Client: The target is a HEAT repeat domain-containing protein from Gammaproteobacteria.

Target sequence: MPCGAVRALGDTDLGSAVDPVYTAYRDNDNELVRRSVVRVLRRLEEFPGAQDAMLEILEDRLNQADTQ

Starting antibody Fv: VH: QVQLQQSGPGLVKPSGTLSLTCAVSGASSSSLLFISWVRQSPGRGLEWIGGIALSGRTKYSPSLKSRVTMSVDQPKNQFSLHLTSVTAADTAVYYCARELFGLDYWGQGTLVTVSS VL: DIQLTQSPSSLSVSVGDRVTITCRASQAISLFLAWYQQKPGKAPKLLLYAASSLESGVPSRFSGSGSGTDFTLTISSLQPEDFATYYCQHSITGYFFGGGTKVEIK

Folding the sequences together gives this model.
């Protein structure tokens, strides 16, 4: 999913955008896409699914730092 | 809104333990709780000490890892920092802050002076 | 360990000036870099996250860019309330901060 599509999902301000946006993070190693996902999830912070997704991303980053 | 209230003694003797608490309020079911501790000595920059998730999972700065522990009292949303064997070099303003891909909410800061 | 070097360490500038502050990493890093503003006696305030994403409530005159080893914070037209110290932060290997850049009145 390109950065533009991730941004468009975030612009809906709907909780239903969380799952497709988080899937884009998991399925893509492109850091520009991943940055767009984080931006959208922070905007959708009030939705519980977004908080769970952001915690999983934080833990993934911490685990990667630990292996170095 | 999320608010971080710090507490703990501002004076610690050399070789003693620095102990601080950060109470998080307004963080009901809609808030992510990962708390970092950061310190700043007078006239110096910011130094990340470590962080702890509500689950209790921790990550510590490599330079402080041997002297630092963090804990959480989950029912109270209270996060604690302990730094052992302190010296004058540990005199600083200590902050807790919420991590959400950036430290977006900060406690008020606690000046801790290490002095006999 | 990854070190972040900010430059300049201080700036003397006038209201209306374009200000550019750099943060250089000792090796290539991800885009998860944050910028903070701090005024005396107060906690730092988040300005930008993920290198270029503006925090809510932060004026649009603040912008961020960069990748790899070189990141910048730009203030397009400095305002009186922008005199402060600015810090970068990267979270790959222990959430290291840059040394700070003091922006003061000329």
């Amino acid at each position: 999913m390109p950065c533009g599509a991730v941004r468009a999902l975030g612009d809906t301000d709907l909780g239903s955008a969380v799952d497709p946006v988080y899937t884009a993070y998991r399925d893509n190693d492109n850091e520009l896409v991943r940055r767009s996902v984080v931006r959208v999830l922070r905007r959708l912070e009030e939705f519980p699914g977004a908080q769970d997704a952001m915690l999983e991303i934080l833990e993934d980053r911490l685990n990667q730092a630990d292996t170095q | 809104q999320v608010q971080l209230q710090q507490s703990g003694p501002g004076l610690v003797k050399p070789s003693g333990t620095l102990s601080l608490t950060c109470a998080v309020s307004g963080a009901s079911s809609s808030s992510l709780l990962f708390i970092s501790w950061v310190r700043q000595s007078p006239g110096r920059g910011l130094e990340w000490i470590g962080g702890i998730a509500l689950s209790g999972r921790t990550k510590y700065s490599p330079s402080l890892k041997s002297r630092v522990t963090m804990s959480v009292d989950q029912p109270k949303n209270q996060f604690s920092l302990h730094l052992t064997s302190v010296t004058a070099a540990d005199t600083a303003v200590y902050y807790c802050a919420r991590e959400l891909f950036g430290l977006d909410y900060w406690g008020q800061g606690t000046l801790v002076t290490v002095s006999s | 360990d990854i070190q972040l070097t900010q430059s300049p360490s201080s700036l003397s500038v006038s209201v209306g000036d374009r200000v550019t502050i750099t943060c250089r990493a000792s090796q290539a890093i991800s885009l998860f870099l944050a910028w903070y503003q701090q005024k005396p006696g107060k906690a730092p305030k988040l300005l930008l996250y993920a290198a270029s994403s503006l925090e809510s409530g932060v004026p649009s005159r603040f912008s961020g860019s960069g990748s790899g080893t070189d990141f910048t914070l730009t203030i397009s037209s400095l305002q009186p309330e922008d005199f402060a110290t600015y810090y970068c932060q990267h979270s790959i290997t222990g959430y290291f901060f840059g040394g700070g850049t003091k922006v003061e009145i000329k």

Consultant: All structures and changes in binding here are predicted, not measured.

Client: Numbering sequentially along the heavy chain (HC) and light chain (LC), how is binding affected by HC F101K with LC F32L/Y49R?

Consultant: Negatively, by prediction. Originally, HC F101 rests on target V38, M54, I57 and L58, LC F32 on target V38 and R61, and LC Y49 on target R39 and R42. The variant has no reliable pose. Positive charges beside hydrophobic residues and arginines could be responsible, but the effects can't be separated.

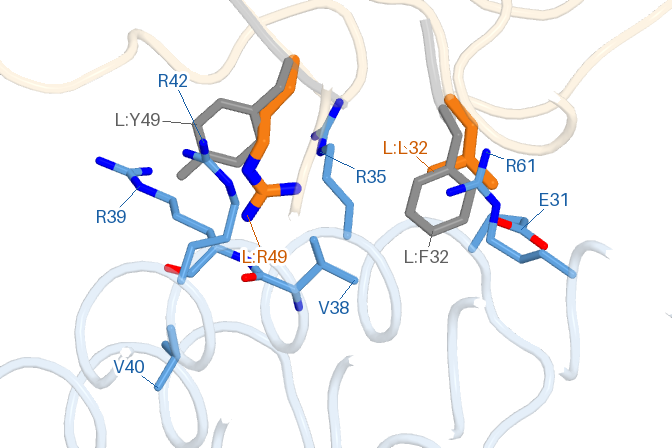
LC F32L/Y49R overlaid on the earlier pose near target V38, R39, R42 and R61, with old side chains gray, new ones orange and target residues blue. Each close-up shows one of several predicted models, with close polar atoms joined by dashes; only those that persist from model to model count as bonds in the text.

Client: Is LC F32K bad news for binding?

Consultant: Yes, it's predicted to be worse than the start. The placement becomes uncertain, but lysine plausibly suits this CDR-L1 site poorly: it removes the ring lying against target V38 and R61 and brings a positive charge toward that arginine.

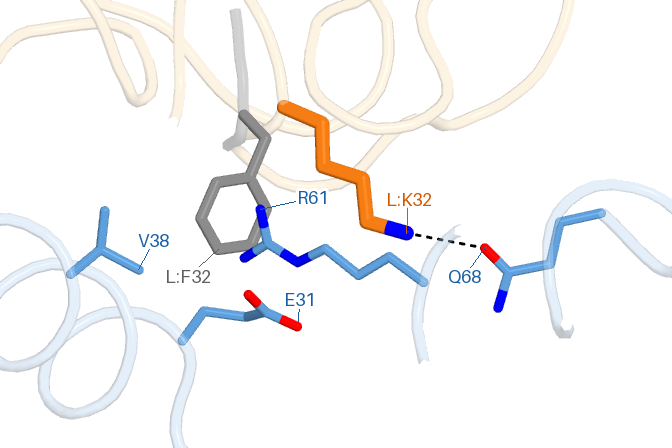
LC F32K with target V38 and R61.

Client: How would you describe the impact of HC L100E/F101G with LC F32P?

Consultant: Strongly negative, most likely. In the start, HC L100 in CDR-H3 lies against target R42, E45 and M54. No dependable pose emerges here. Glutamate might repel target E45, while glycine and proline strip away the rings flanking target V38.

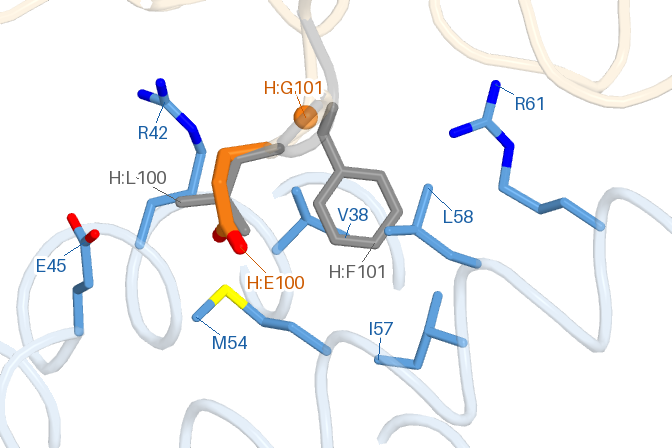
HC L100E/F101G overlaid on the earlier pose near target R42, E45, M54 and L58.

Client: How is binding affected by HC S30V/R57Q with LC A50S?

Consultant: It isn't, really, in the prediction, so the start remains the running best. HC R57 in CDR-H2 touches target L62, hydrogen-bonds to N63 and forms a salt bridge with D66; glutamine only grazes target E59 and N63. HC V30 loses a faint contact with target Q51, and LC S50 still meets target R35. That salt bridge may be dispensable.

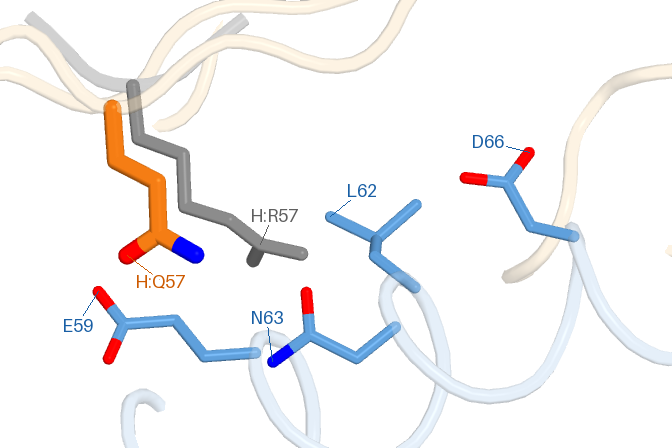
HC R57Q with target E59, L62, N63 and D66.

Client: Is HC R57P/E99H with LC S91R bad news?

Consultant: Yes, very bad news for predicted binding. HC R57's polar contacts are given up, but HC E99 only brushes target L58 beforehand, and LC S91 has no consistent contact. With no trustworthy new pose, I can only suggest that proline distorts CDR-H2 or the added arginine crowds the interface.

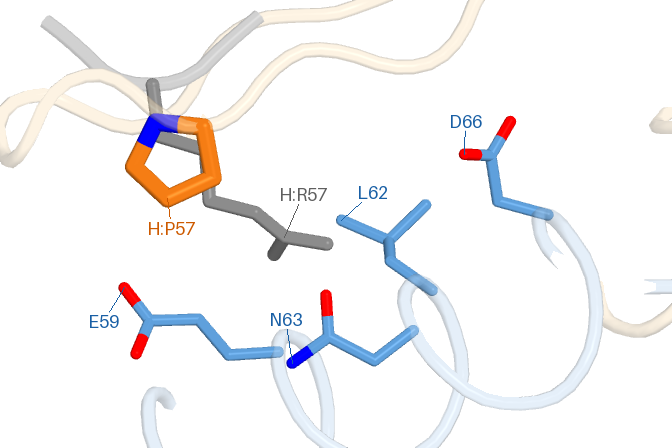
HC R57P with target L62, N63 and D66.

Client: What is the impact of HC R57Q/F101L with LC I92L?

Consultant: Negative, most likely. HC 101 keeps a hydrophobic side chain, though a smaller one, for the patch around target M54. LC I92 has no stable contact to lose, and HC R57Q has already appeared in a neutral design. The pose is unresolved, and the contacts don't identify a cause.

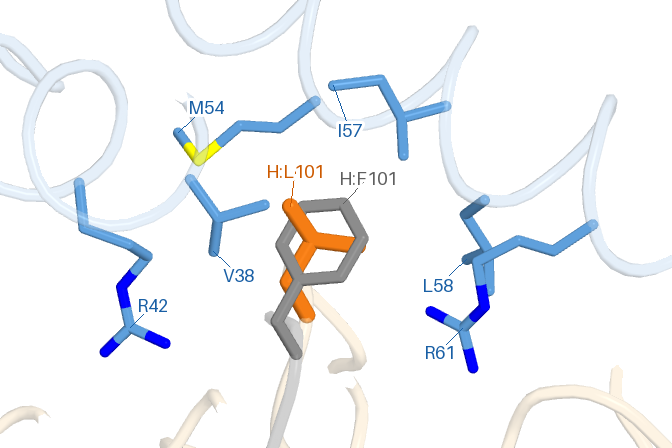
HC F101L with target V38, M54, I57 and L58.

Client: How is binding affected by HC S30W/R98N with LC S52D?

Consultant: Hardly at all, as modelled, so the start stays. HC W30 lies against target E45 and Q51, and LC D52 forms salt bridges with target R35 and R39, where both serines scarcely touched the target. However, HC N98 loses the arginine's salt bridge to target E45. Gains and losses may cancel.

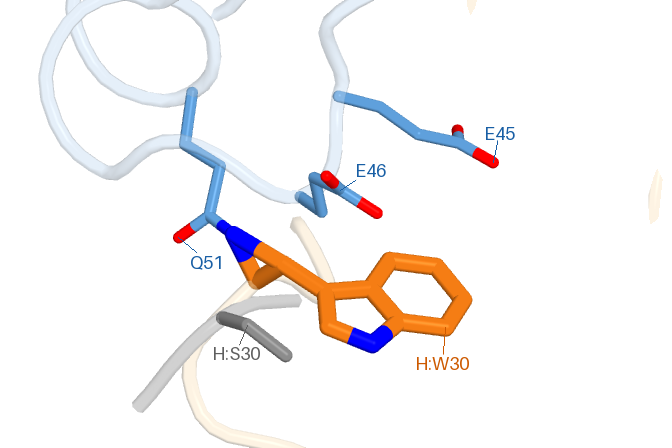
HC S30W with target E45 and Q51.

Client: Is LC I92Y bad news?

Consultant: No, it's predicted to be good news, and becomes the running best. Where isoleucine makes no lasting contact, this CDR-L3 tyrosine lies against target R61 and hydrogen-bonds to Q64. An aromatic ring with a hydroxyl seems well suited to those polar neighbors. Elsewhere, HC E99 gains a salt bridge to target R61, while HC K59 loses its bridge to target D66.

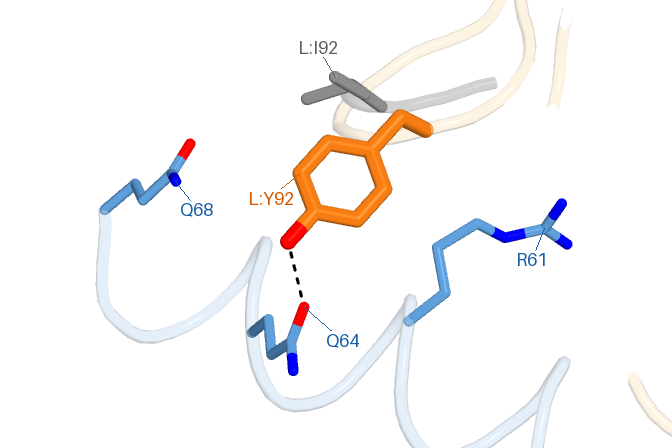
LC I92Y with target R61 and Q64.

Client: How would you describe the impact of HC L100K/F101L with LC T93S?

Consultant: Positive, most likely, and all three join LC Y92 in the running best. HC K100 keeps the backbone hydrogen bond to target R42 and the packing on E45 and M54, and adds a salt bridge to E45, despite R42's nearby positive charge. HC L101 still covers target V38, M54, I57 and L58. LC 93 goes from skimming target Q68 to hydrogen-bonding with the backbone of R61, Q64 and D66. The pose also shifts, so no single mutation earns the credit.

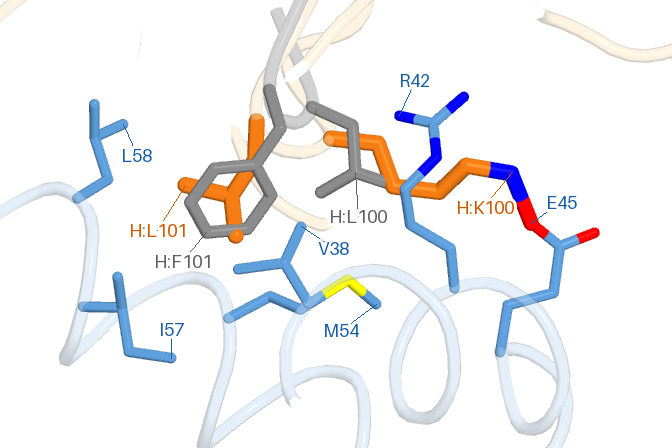
HC L100K/F101L with target R42, E45, M54 and L58.

Client: How is binding affected by HC S30F/F34Y with LC Y49H?

Consultant: Very negatively, by prediction. In the running best, HC S30's backbone hydrogen-bonds to target Q51, HC F34 sits on target L55 and L58, and LC Y49 spans target V38, R39 and R42. The variant can't be placed with confidence. A hydroxyl among leucines, or a smaller ring at LC 49, might be costly.

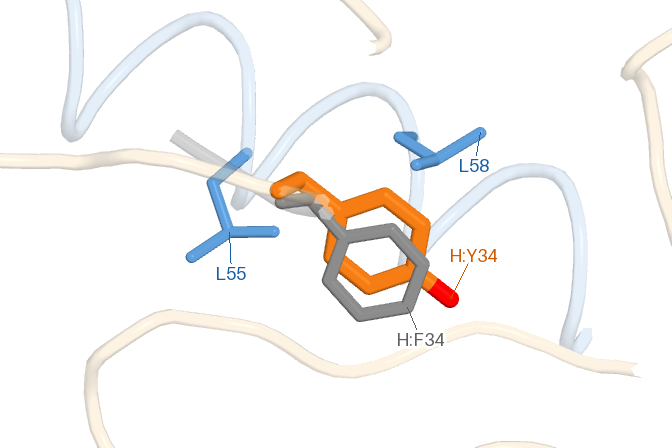
HC F34Y overlaid on the earlier pose near target L55 and L58.

Client: Is LC Y92A bad news?

Consultant: Yes, predicted binding is far worse. Tyrosine's packing on target R61 and Q64 disappears, leaving alanine just brushing A65. HC K59 also loses a hydrogen bond to target N63. Together with the isoleucine comparison, this suggests the site needs the ring's reach.

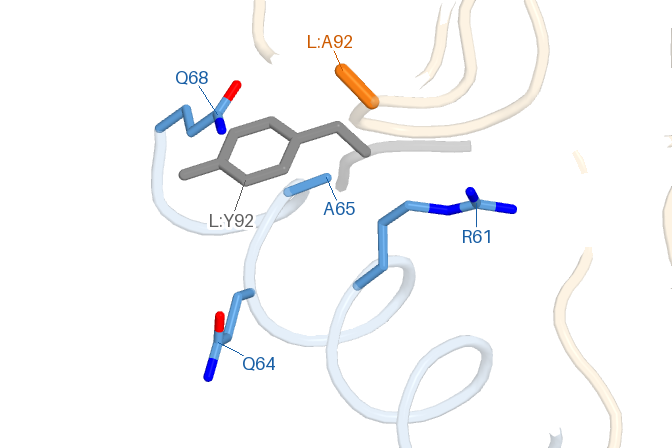
LC Y92A with target R61, Q64 and A65.

Client: What is the impact of LC Y49T?

Consultant: Strongly negative, most likely. This framework tyrosine covers target V38, R39 and R42, whereas threonine hardly reaches R42. It keeps a hydroxyl, so the broad ring is probably what matters.

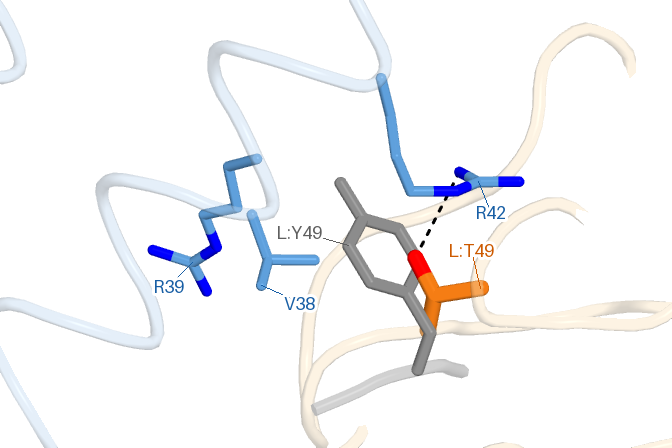
LC Y49T with target V38, R39 and R42.

Client: How is binding affected by HC F34L?

Consultant: Negatively, in the model. Phenylalanine in CDR-H1 presses against target L55 and L58, but leucine makes only a glancing contact with L55. Being hydrophobic is apparently insufficient if the side chain can't fill the space.

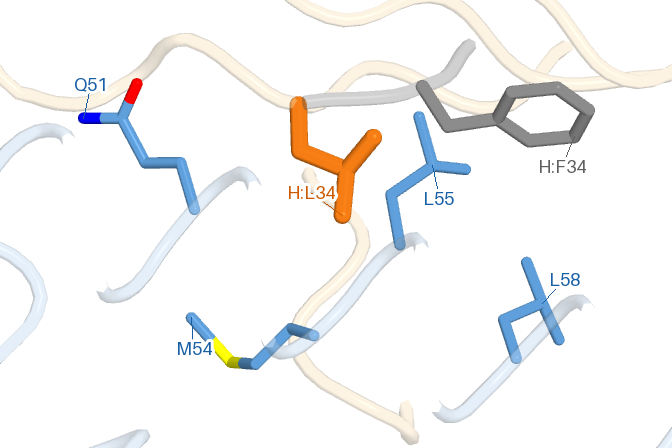
HC F34L with target L55 and L58.

Client: Is LC L31F bad news?

Consultant: No, the prediction is good news, and it joins the running best. Leucine touches target E31, L32 and R35; phenylalanine instead lies along R34, R35 and V38. Its flat face probably suits the arginines and valine. LC S30 gains a hydrogen bond to target E31, although HC R98 loses its salt bridge to target E45.

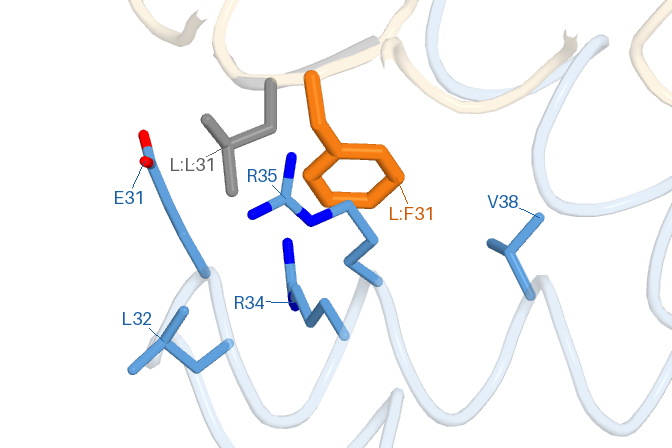
LC L31F with target R34, R35 and V38.

Client: How would you describe the impact of LC S30G/Y49V/S91N?

Consultant: Negative, most likely. LC G30 loses the hydrogen bond to target E31, and LC V49 keeps target R42 but lets go of V38. LC N91 packs against target L58 more closely than serine, apparently without compensating. The result fits a preference for tyrosine at LC 49, though it doesn't isolate it.

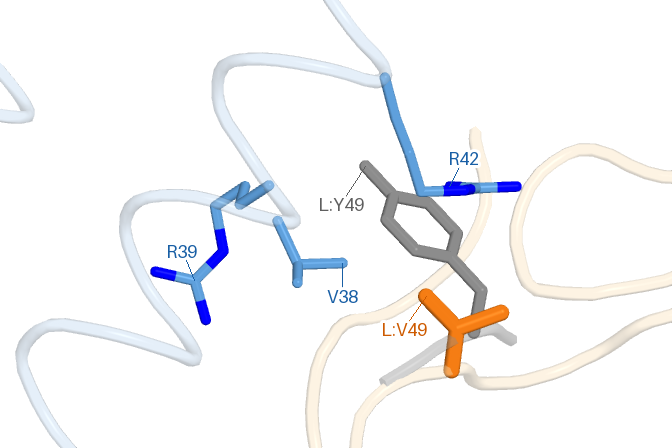
LC Y49V with target V38, R39 and R42.

Client: Which design is best overall?

Consultant: The one carrying HC L100K/F101L and LC L31F/I92Y/T93S. Its predicted binding is far better than the start's, with moderate confidence in the interface.

Final sequence: VH: QVQLQQSGPGLVKPSGTLSLTCAVSGASSSSLLFISWVRQSPGRGLEWIGGIALSGRTKYSPSLKSRVTMSVDQPKNQFSLHLTSVTAADTAVYYCAREKLGLDYWGQGTLVTVSS VL: DIQLTQSPSSLSVSVGDRVTITCRASQAISFFLAWYQQKPGKAPKLLLYAASSLESGVPSRFSGSGSGTDFTLTISSLQPEDFATYYCQHSYSGYFFGGGTKVEIK

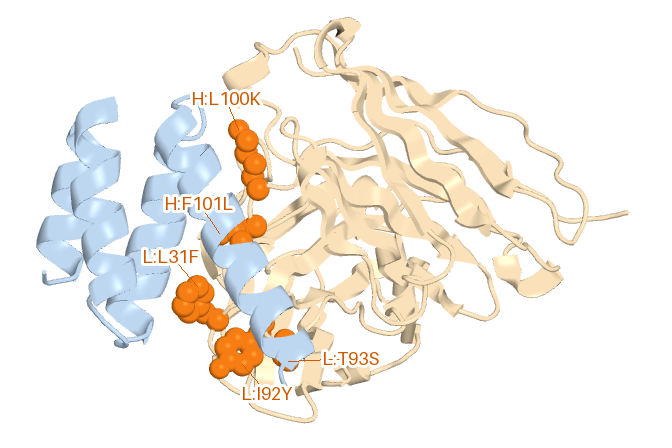
The final complex, with the target pale blue, the binder pale orange and side chains differing from the start as orange spheres.

Client: What does this target want from a binder?

Consultant: The predictions favor a hydrophobic center surrounded by aromatic rings. HC L101 covers target V38, M54, I57 and L58, while HC F34 covers target L55 and L58. On the light chain, they favor rings against the target's arginines: LC F31 at R34 and R35, LC Y49 at R42, and LC F32 and Y92 at R61.

Complementary charges border this center, with HC K100 meeting target E45, and HC D104 and LC E55 meeting target R42. Support for HC K100 and L101 comes only in combination with LC S93, and extra salt bridges don't guarantee a predicted gain.

The models argue against shrinking HC F34, LC Y49 or LC Y92, and against lysine at LC 32. Lysine or glycine at HC 101 and proline in the contacting loops also look unfavorable, though they appear only alongside other mutations.